Mutating a minibinder against a Nitrospira DUF3617 family protein

The surface that the starting binder covers on this DUF3617 family protein from Nitrospira sp. spans helices, strands and loops, and mixes exposed methionines and leucines with basic side chains. The binder is a helical protein of 65 residues. All structures and outcomes described here are computed, and none comes from an assay.

Target sequence: MQIYPCYWVFTIVSTLAFFPVSNSLAEEAIQQGQWRTTEEVLEMVNPLLAPEMIEKRKSTPMTVEFCVRSNSLETLLGVGKDKHGLCEGPINIGMGKISIQRTCTTGLGKSIQKIDGTYTPTRVERIREDTTDTPKGKIHMKTKAVIERIGGECKP

Starting binder: SEVIEILKEFLKSGTVTIETVEKKVKKLKNPDIKKALEDFIKDAKETEGEGAFILAFLLEMAAAE

A model of the two together, with the target as the first chain:
């Protein structure tokens, strides 16, 4: 069995699905620079992980810093280009609102991705829910995040 | 497992960066795990997505072990 997880389905998913409104505004929805995500877990089910790991992850808000070199909110949310999986479903971004619901075919099984939130050029607040049915059981994770620009230049 | 120990360290500190993941990957002994994480880091740098994906990837690797 390969050790390659299906992470790409959750982080970098590109769809050719058409935006229903002026997509040029969605493509330039955010500013480039150094950004920070602060994420907390609302729900987590994973039959492949020890219960102690699940409880530790659920009780630990996480902070991640990263560089944004694209003005695309789709890229920031990881729903832009699809390198590894095929996803279908609506991507609605515009007017400061995010509403995404996609079904992706992955090596682990069918995955349902739901992202809802709001944005400005420098701040994104979203709730993300991913559910994957696997032969060993359902993997489910729901998170709340604040993703905000903290500087104009990226760190290394 | 090596991945679970990496996860425990990040959960203890509450922060994750590509730099800190790279440092831990350098010390990995299992070549398959090391290659998978190296490939992921390369792709993460190219996509410039919301960073939280590195933690999700580590959780998936831990689940696969």
């Amino acid at each position: 069995m390969q050790i390659y997880p299906c992470y790409w389905v959750f982080t970098i998913v590109s769809t050719l699905a058409f935006f229903p409104v002026s997509n040029s505004l969605a493509e330039e929805a955010i500013q480039q620079g150094q950004w920070r995500t602060t994420e907390e877990v609302l729900e987590m089910v994973n039959p492949l992980l020890a219960p102690e790991m699940i409880e530790k992850r659920k009780s630990t808000p996480m902070t991640v810093e990263f560089c944004v070199r694209s003005n695309s909110l789709e890229t920031l949310l990881g729903v832009g280009k699809d390198k590894h999986g095929l996803c279908e479903g609506p991507i609605n971004i515009g007017m400061g609102k995010i509403s995404i619901q996609r079904t992706c075919t992955t090596g682990l099984g069918k995955s349902i991705q739901k992202i809802d939130g709001t944005y400005t050029p420098t701040r994104v607040e979203r709730i993300r829910e991913d559910t994957t049915d696997t032969p060993k059981g359902k993997i489910h994770m729901k998170t709340k995040a604040v993703i905000e620009r903290i500087g104009g230049e990226c760190k290394p | 497992s090596e991945v679970i120990e990496i996860l425990k360290e990040f959960l203890k500190s509450g922060t994750v960066t590509i730099e800190t993941v790279e440092k831990k990957v350098k010390k990995l002994k299992n070549p398959d795990i090391k290659k998978a994480l190296e490939d992921f880091i390369k792709d993460a740098k190219e996509t410039e997505g919301e960073g939280a994906f590195i933690l999700a990837f580590l959780l998936e690797m831990a689940a696969a072990e």

Each step mutates the template, meaning the best design so far, and is judged against it.

The first step, Gly51Asp, alters a position in the binder's fourth helix that grazes the target's Val64 and Phe66. It is predicted to be an affinity-reducing change. No reliable pose emerges, but a charged side chain plausibly fits poorly so close to two nonpolar residues.

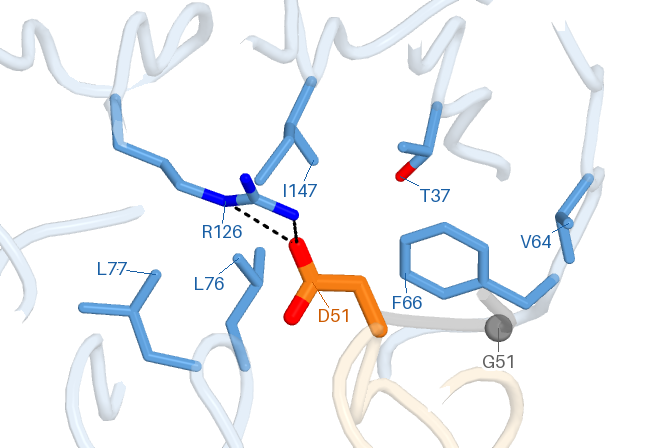
Gly51Asp near target Val64, Phe66 and Leu76, with the old side chain gray, the new orange and target residues blue. Only one of the repeated predictions is pictured each time, with dashes for its possible hydrogen bonds; a bond that most other predictions lack is treated as absent in the text.

Asp32Met replaces a third-helix residue with no steady target contact. The variant is modelled as about as good a binder as the template. Methionine finds no partner either, which may explain the indifference, although the binder's Glu60 now meets target Leu108. The template stays.

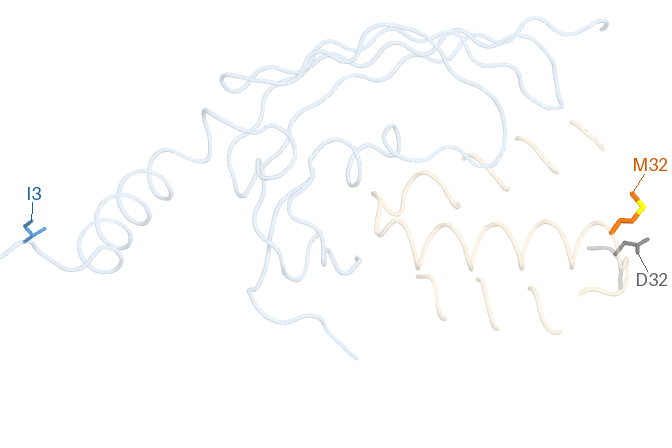
Asp32Met with target Ile3.

Ala63Leu enlarges a fourth-helix residue resting on the target's Leu48 and Leu49. Per the model, it probably lowers affinity. Leucine keeps only Leu48, and despite gains elsewhere, the binder's Leu7 and Leu59 lose target Met53 and Arg57, respectively. The larger side chain may disturb an already close fit.

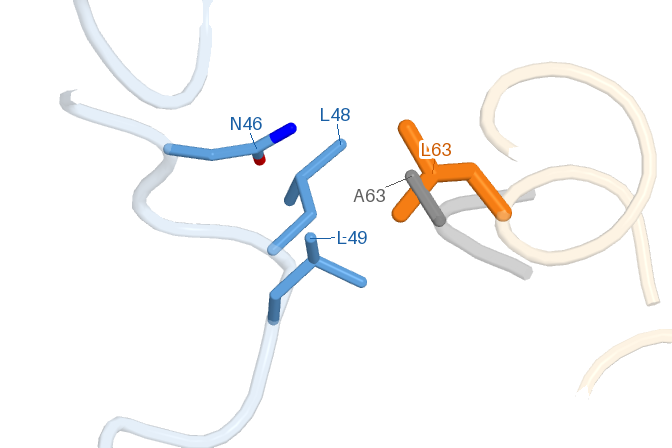
Ala63Leu with target Asn46, Leu48 and Leu49.

Next comes Lys35Met, at a third-helix position that brushes target Tyr4. Predicted binding holds roughly steady. Methionine makes no lasting contact, suggesting that the lysine's glancing touch contributes little, and the template is unchanged.

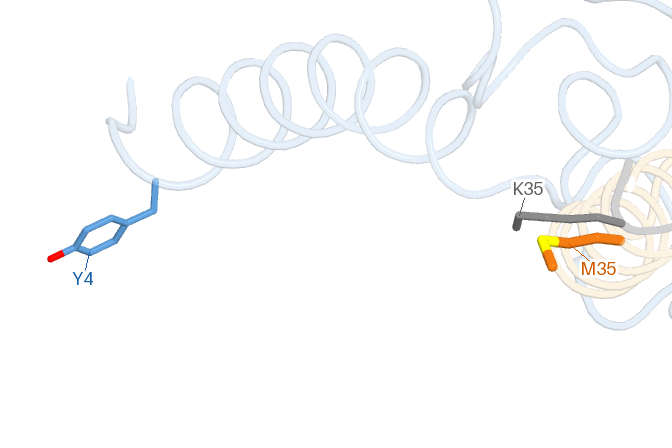
Lys35Met with target Tyr4.

Phe53Leu/Ala64Lys changes two fourth-helix residues: Phe53 lies against the target's Thr11, Leu77 and Gly78, while Ala64 has no steady contact. The model suggests that the pair leaves affinity higher than before, and it becomes the template. Leu53 only skims target Leu77, Gly78 and Arg128, and Lys64 rests on Leu108. The pose shifts, so that the binder's Lys45 gains a backbone hydrogen bond to target Arg69 and Leu59 reaches Met141, while Glu48 loses its salt bridge to Arg69. The new seating may be the benefit, but neither mutation can be credited alone.

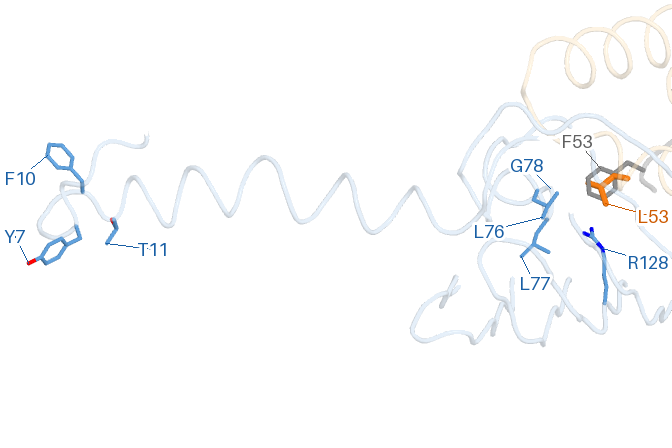
Phe53Leu with target Thr11, Leu77, Gly78 and Arg128.

Glu48Asp shortens a binder loop residue that now only grazes target Thr75. The variant is expected to bind about on par with the template. Aspartate forms a salt bridge with target Arg69 and hydrogen bonds to the backbone of Arg69 and Ser70, while the binder's Glu50 engages Phe66, Leu76 and Arg126. These added contacts yield no evident advantage, perhaps because polar groups must shed water to make them, and the mutation is not kept.

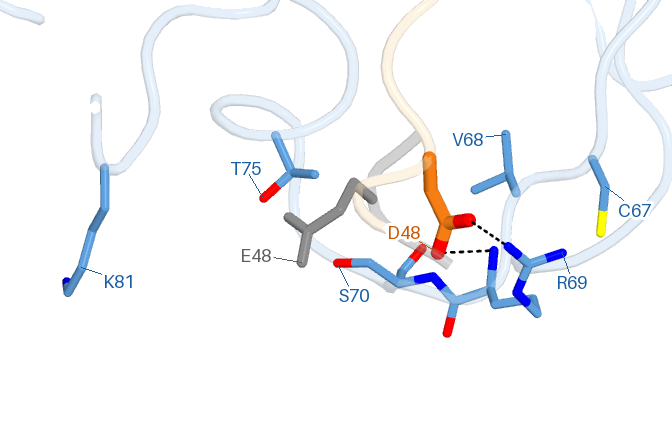
Glu48Asp with target Arg69, Ser70 and Thr75.

Thr47Trp affects the neighbouring loop residue, which leans on target Arg69. It is computed to be a strongly affinity-reducing change. Tryptophan lies on target Gly78 instead, and the pose moves. Some contacts form, but the binder's Leu7 and Leu11 lose target Met53 and Met62, and Lys45 loses its bond to Arg69. The bulky ring seems to force a poorer seating.

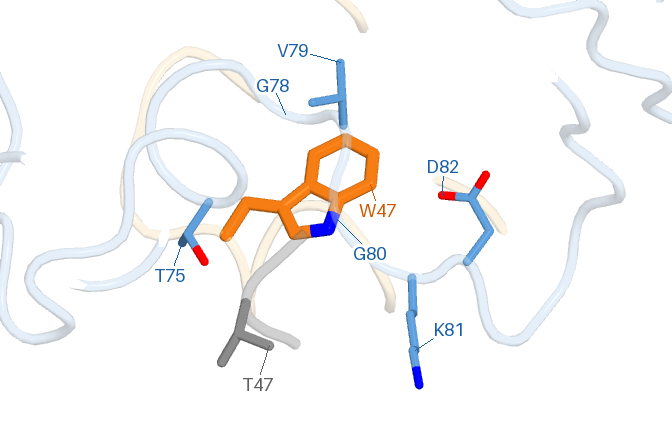
Thr47Trp, with the old binder laid onto the new pose, near target Thr75, Gly78 and Lys81.

In Gly14Arg/Glu60Ile, the loop glycine has a backbone-to-backbone hydrogen bond with target Thr63, whereas Glu60, in the fourth helix, has no steady contact. The variant is predicted to be a far worse binder than the template, and it cannot be placed with confidence. Losing glycine's conformational freedom could disrupt the backbone pairing, though the isoleucine may share the blame.

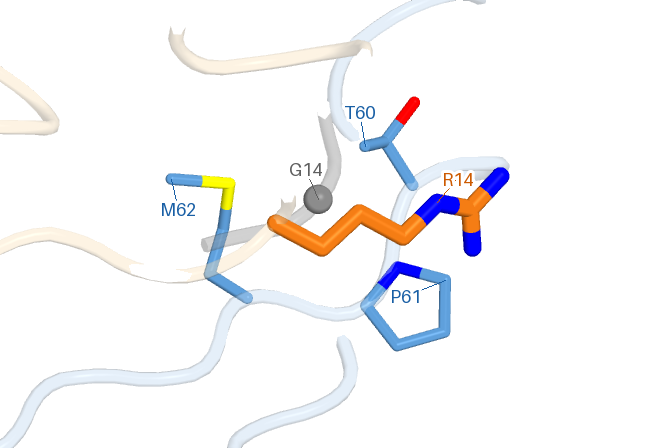
Gly14Arg with target Thr60, Pro61 and Met62.

Ile18Tyr/Glu50Lys alters a second-helix residue lightly touching the target's Glu65 and Phe66, and a loop residue lightly touching Thr75 and Lys83. Per the model, the pair probably lowers affinity sharply. Again there is no dependable pose. Lysine could be repelled by the target's Lys83 and Arg126, or tyrosine could crowd the strand; the two effects cannot be separated.

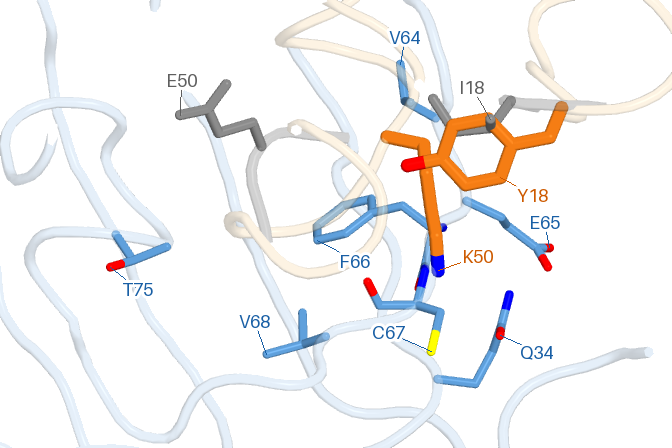
Ile18Tyr/Glu50Lys laid onto the earlier pose, near target Glu65, Phe66 and Thr75.

Glu48Pro returns to the loop glutamate that grazes target Thr75. Modelled binding rises, and the mutation joins the template. Proline packs against the target's Cys67, Val68 and Arg69. The binder's Glu50 gains a backbone hydrogen bond with Leu76 and a salt bridge with Arg126, though it also approaches the like-charged Glu39. Since Glu48Asp produces those same two bonds without a predicted gain, proline's advantage more likely comes from nonpolar packing or a stiffer loop.

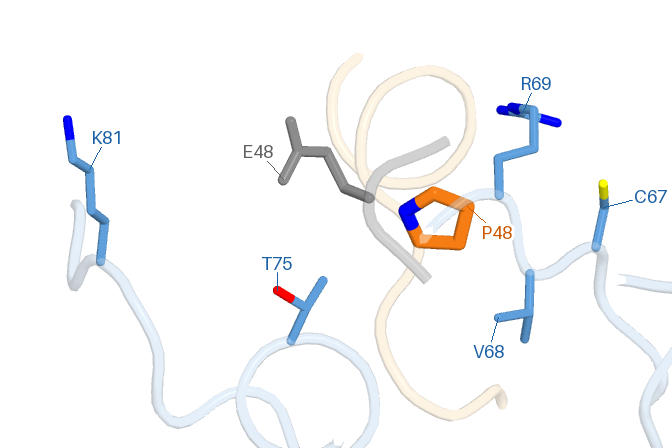
Glu48Pro with target Cys67, Val68 and Arg69.

Leu59His replaces a fourth-helix residue nestled among the target's Met44, Arg57 and Met141. The model suggests that it leaves affinity much lower than before. Histidine retains Arg57 but loses both methionines, presumably because a flat, polar ring is a poor substitute for leucine in this greasy site.

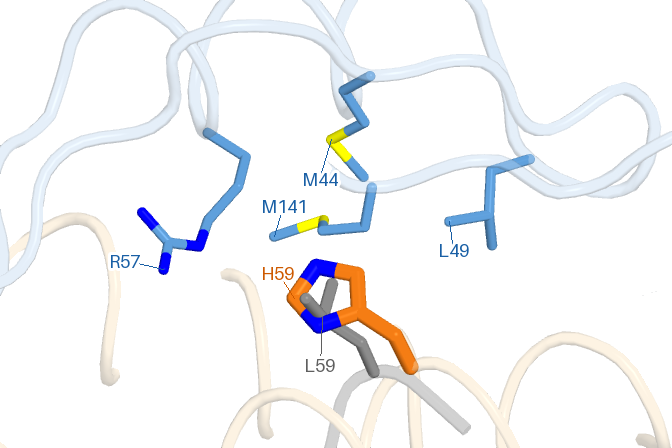
Leu59His with target Met44, Arg57 and Met141.

Lys8Glu reverses the charge of a first-helix residue lying on target Met53. The variant is predicted to bind more strongly than the template, and it is carried forward. Glutamate keeps Met53 and adds a salt bridge to target Lys56, so attraction probably replaces repulsion. Farther away, the binder's Glu50 and the backbone of Gly51 gain hydrogen bonds to target Thr37, and Glu50 is no longer close to Glu39.

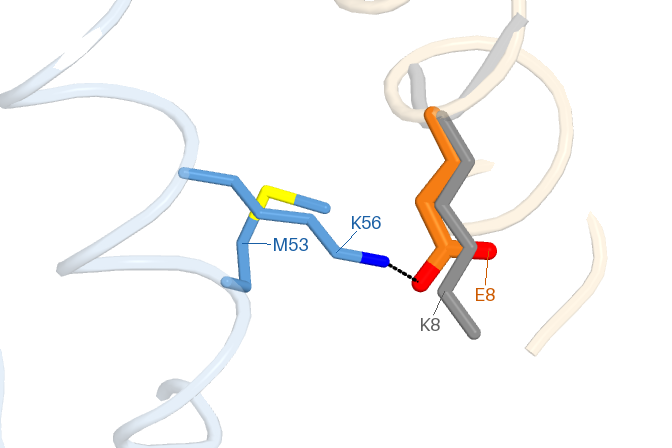
Lys8Glu with target Met53 and Lys56.

Asp39Glu/Phe57Arg involves third- and fourth-helix residues, neither in steady contact with the target. The pair is predicted to be a strongly affinity-reducing change. The new side chains make no steady contact either, yet the binder's Leu11 loses target Met53, and Glu50 loses Thr37 and Phe66. The effect appears indirect, and this variant alone cannot assign it to either mutation.

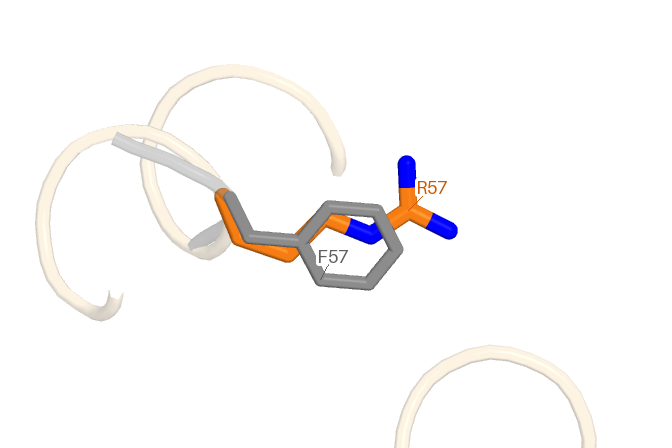
Phe57Arg, with no target residue close enough to be drawn.

Glu46Leu removes a third-helix charge that only brushes target Arg69. The variant is modelled as a far worse binder than the template and has no trustworthy pose. So light a contact does not explain the result, though the acid may help by complementing this basic part of the target.

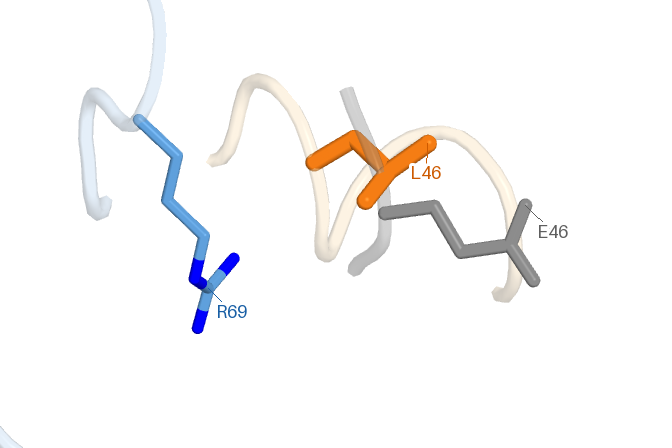
Glu46Leu laid onto the earlier pose, near target Arg69.

Phe57Arg is then made alone, again replacing a ring without a steady target partner. Per the model, it probably lowers affinity greatly. Arginine finds no partner, and the contacts of the binder's Leu11 with target Met53 and of Glu50 with Thr37 again disappear. This mutation thus suffices for a loss like that of the earlier pair, possibly because phenylalanine supports the binder's own helix packing.

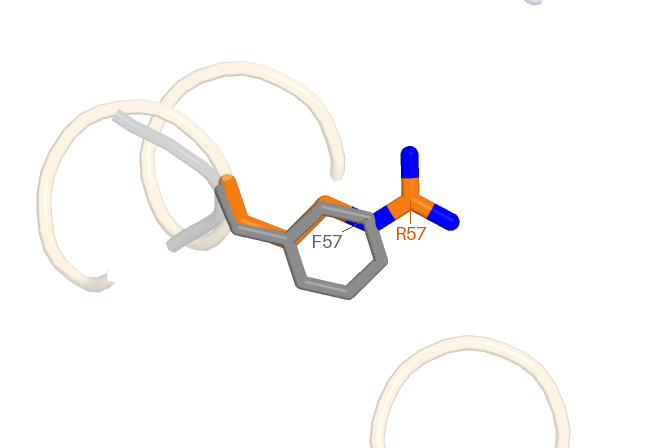
Phe57Arg alone, with no target residue near enough to draw.

Phe40Tyr/Phe57Arg adds a mutation at a third-helix phenylalanine that likewise has no steady target contact. Predicted binding drops steeply. Neither new residue engages the target; the binder's Leu7 and Leu11 both lose Met53, and Glu50 loses Thr37. Tyrosine evidently fails to rescue Phe57Arg, and its own effect remains unknown.

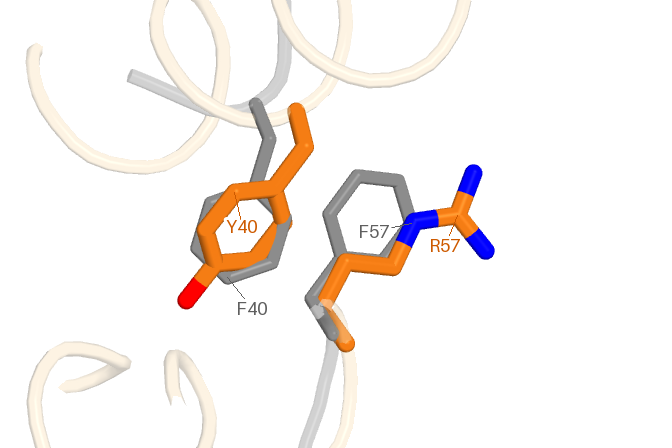
Phe40Tyr/Phe57Arg, with no target residue close enough to be shown.

The best design overall is Lys8Glu/Glu48Pro/Phe53Leu/Ala64Lys, which is predicted to bind far better than the starting binder, through a confidently modelled interface.

Final binder: SEVIEILEEFLKSGTVTIETVEKKVKKLKNPDIKKALEDFIKDAKETPGEGALILAFLLEMAAKE

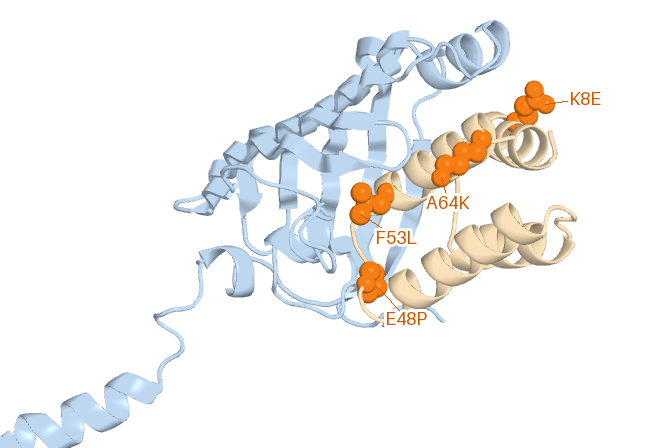
The final complex, with the target pale blue, the binder pale orange and side chains differing from the start as orange spheres.

Against this target, the predictions favor nonpolar packing bordered by well-placed acids. The binder's Ile4, Leu7 and Leu11 cover target Met53, with an acid at position 8 to meet Lys56. Gly14 and Val16 pair through their backbones with the target strand at Thr63 and Glu65, and Leu55 covers Met62 and Val64. Position 59 is best left aliphatic, between target Met44 and Met141, and position 63 small, against Leu48 and Leu49. Around the loop before the fourth helix, the model prefers glutamate at 46, compact threonine at 47, proline at 48 and glycine at 51, with Glu50 reaching target Thr37 and Arg126. Leu53 and Lys64 are supported only as a pair. The changes predicted to weaken binding, and so to be avoided, are added bulk at 47 or 63, charge at 51, a polar ring at 59, leucine at 46, the paired mutations tried at 14/60 and 18/50, and arginine in place of Phe57, which appears to matter even without a steady contact of its own.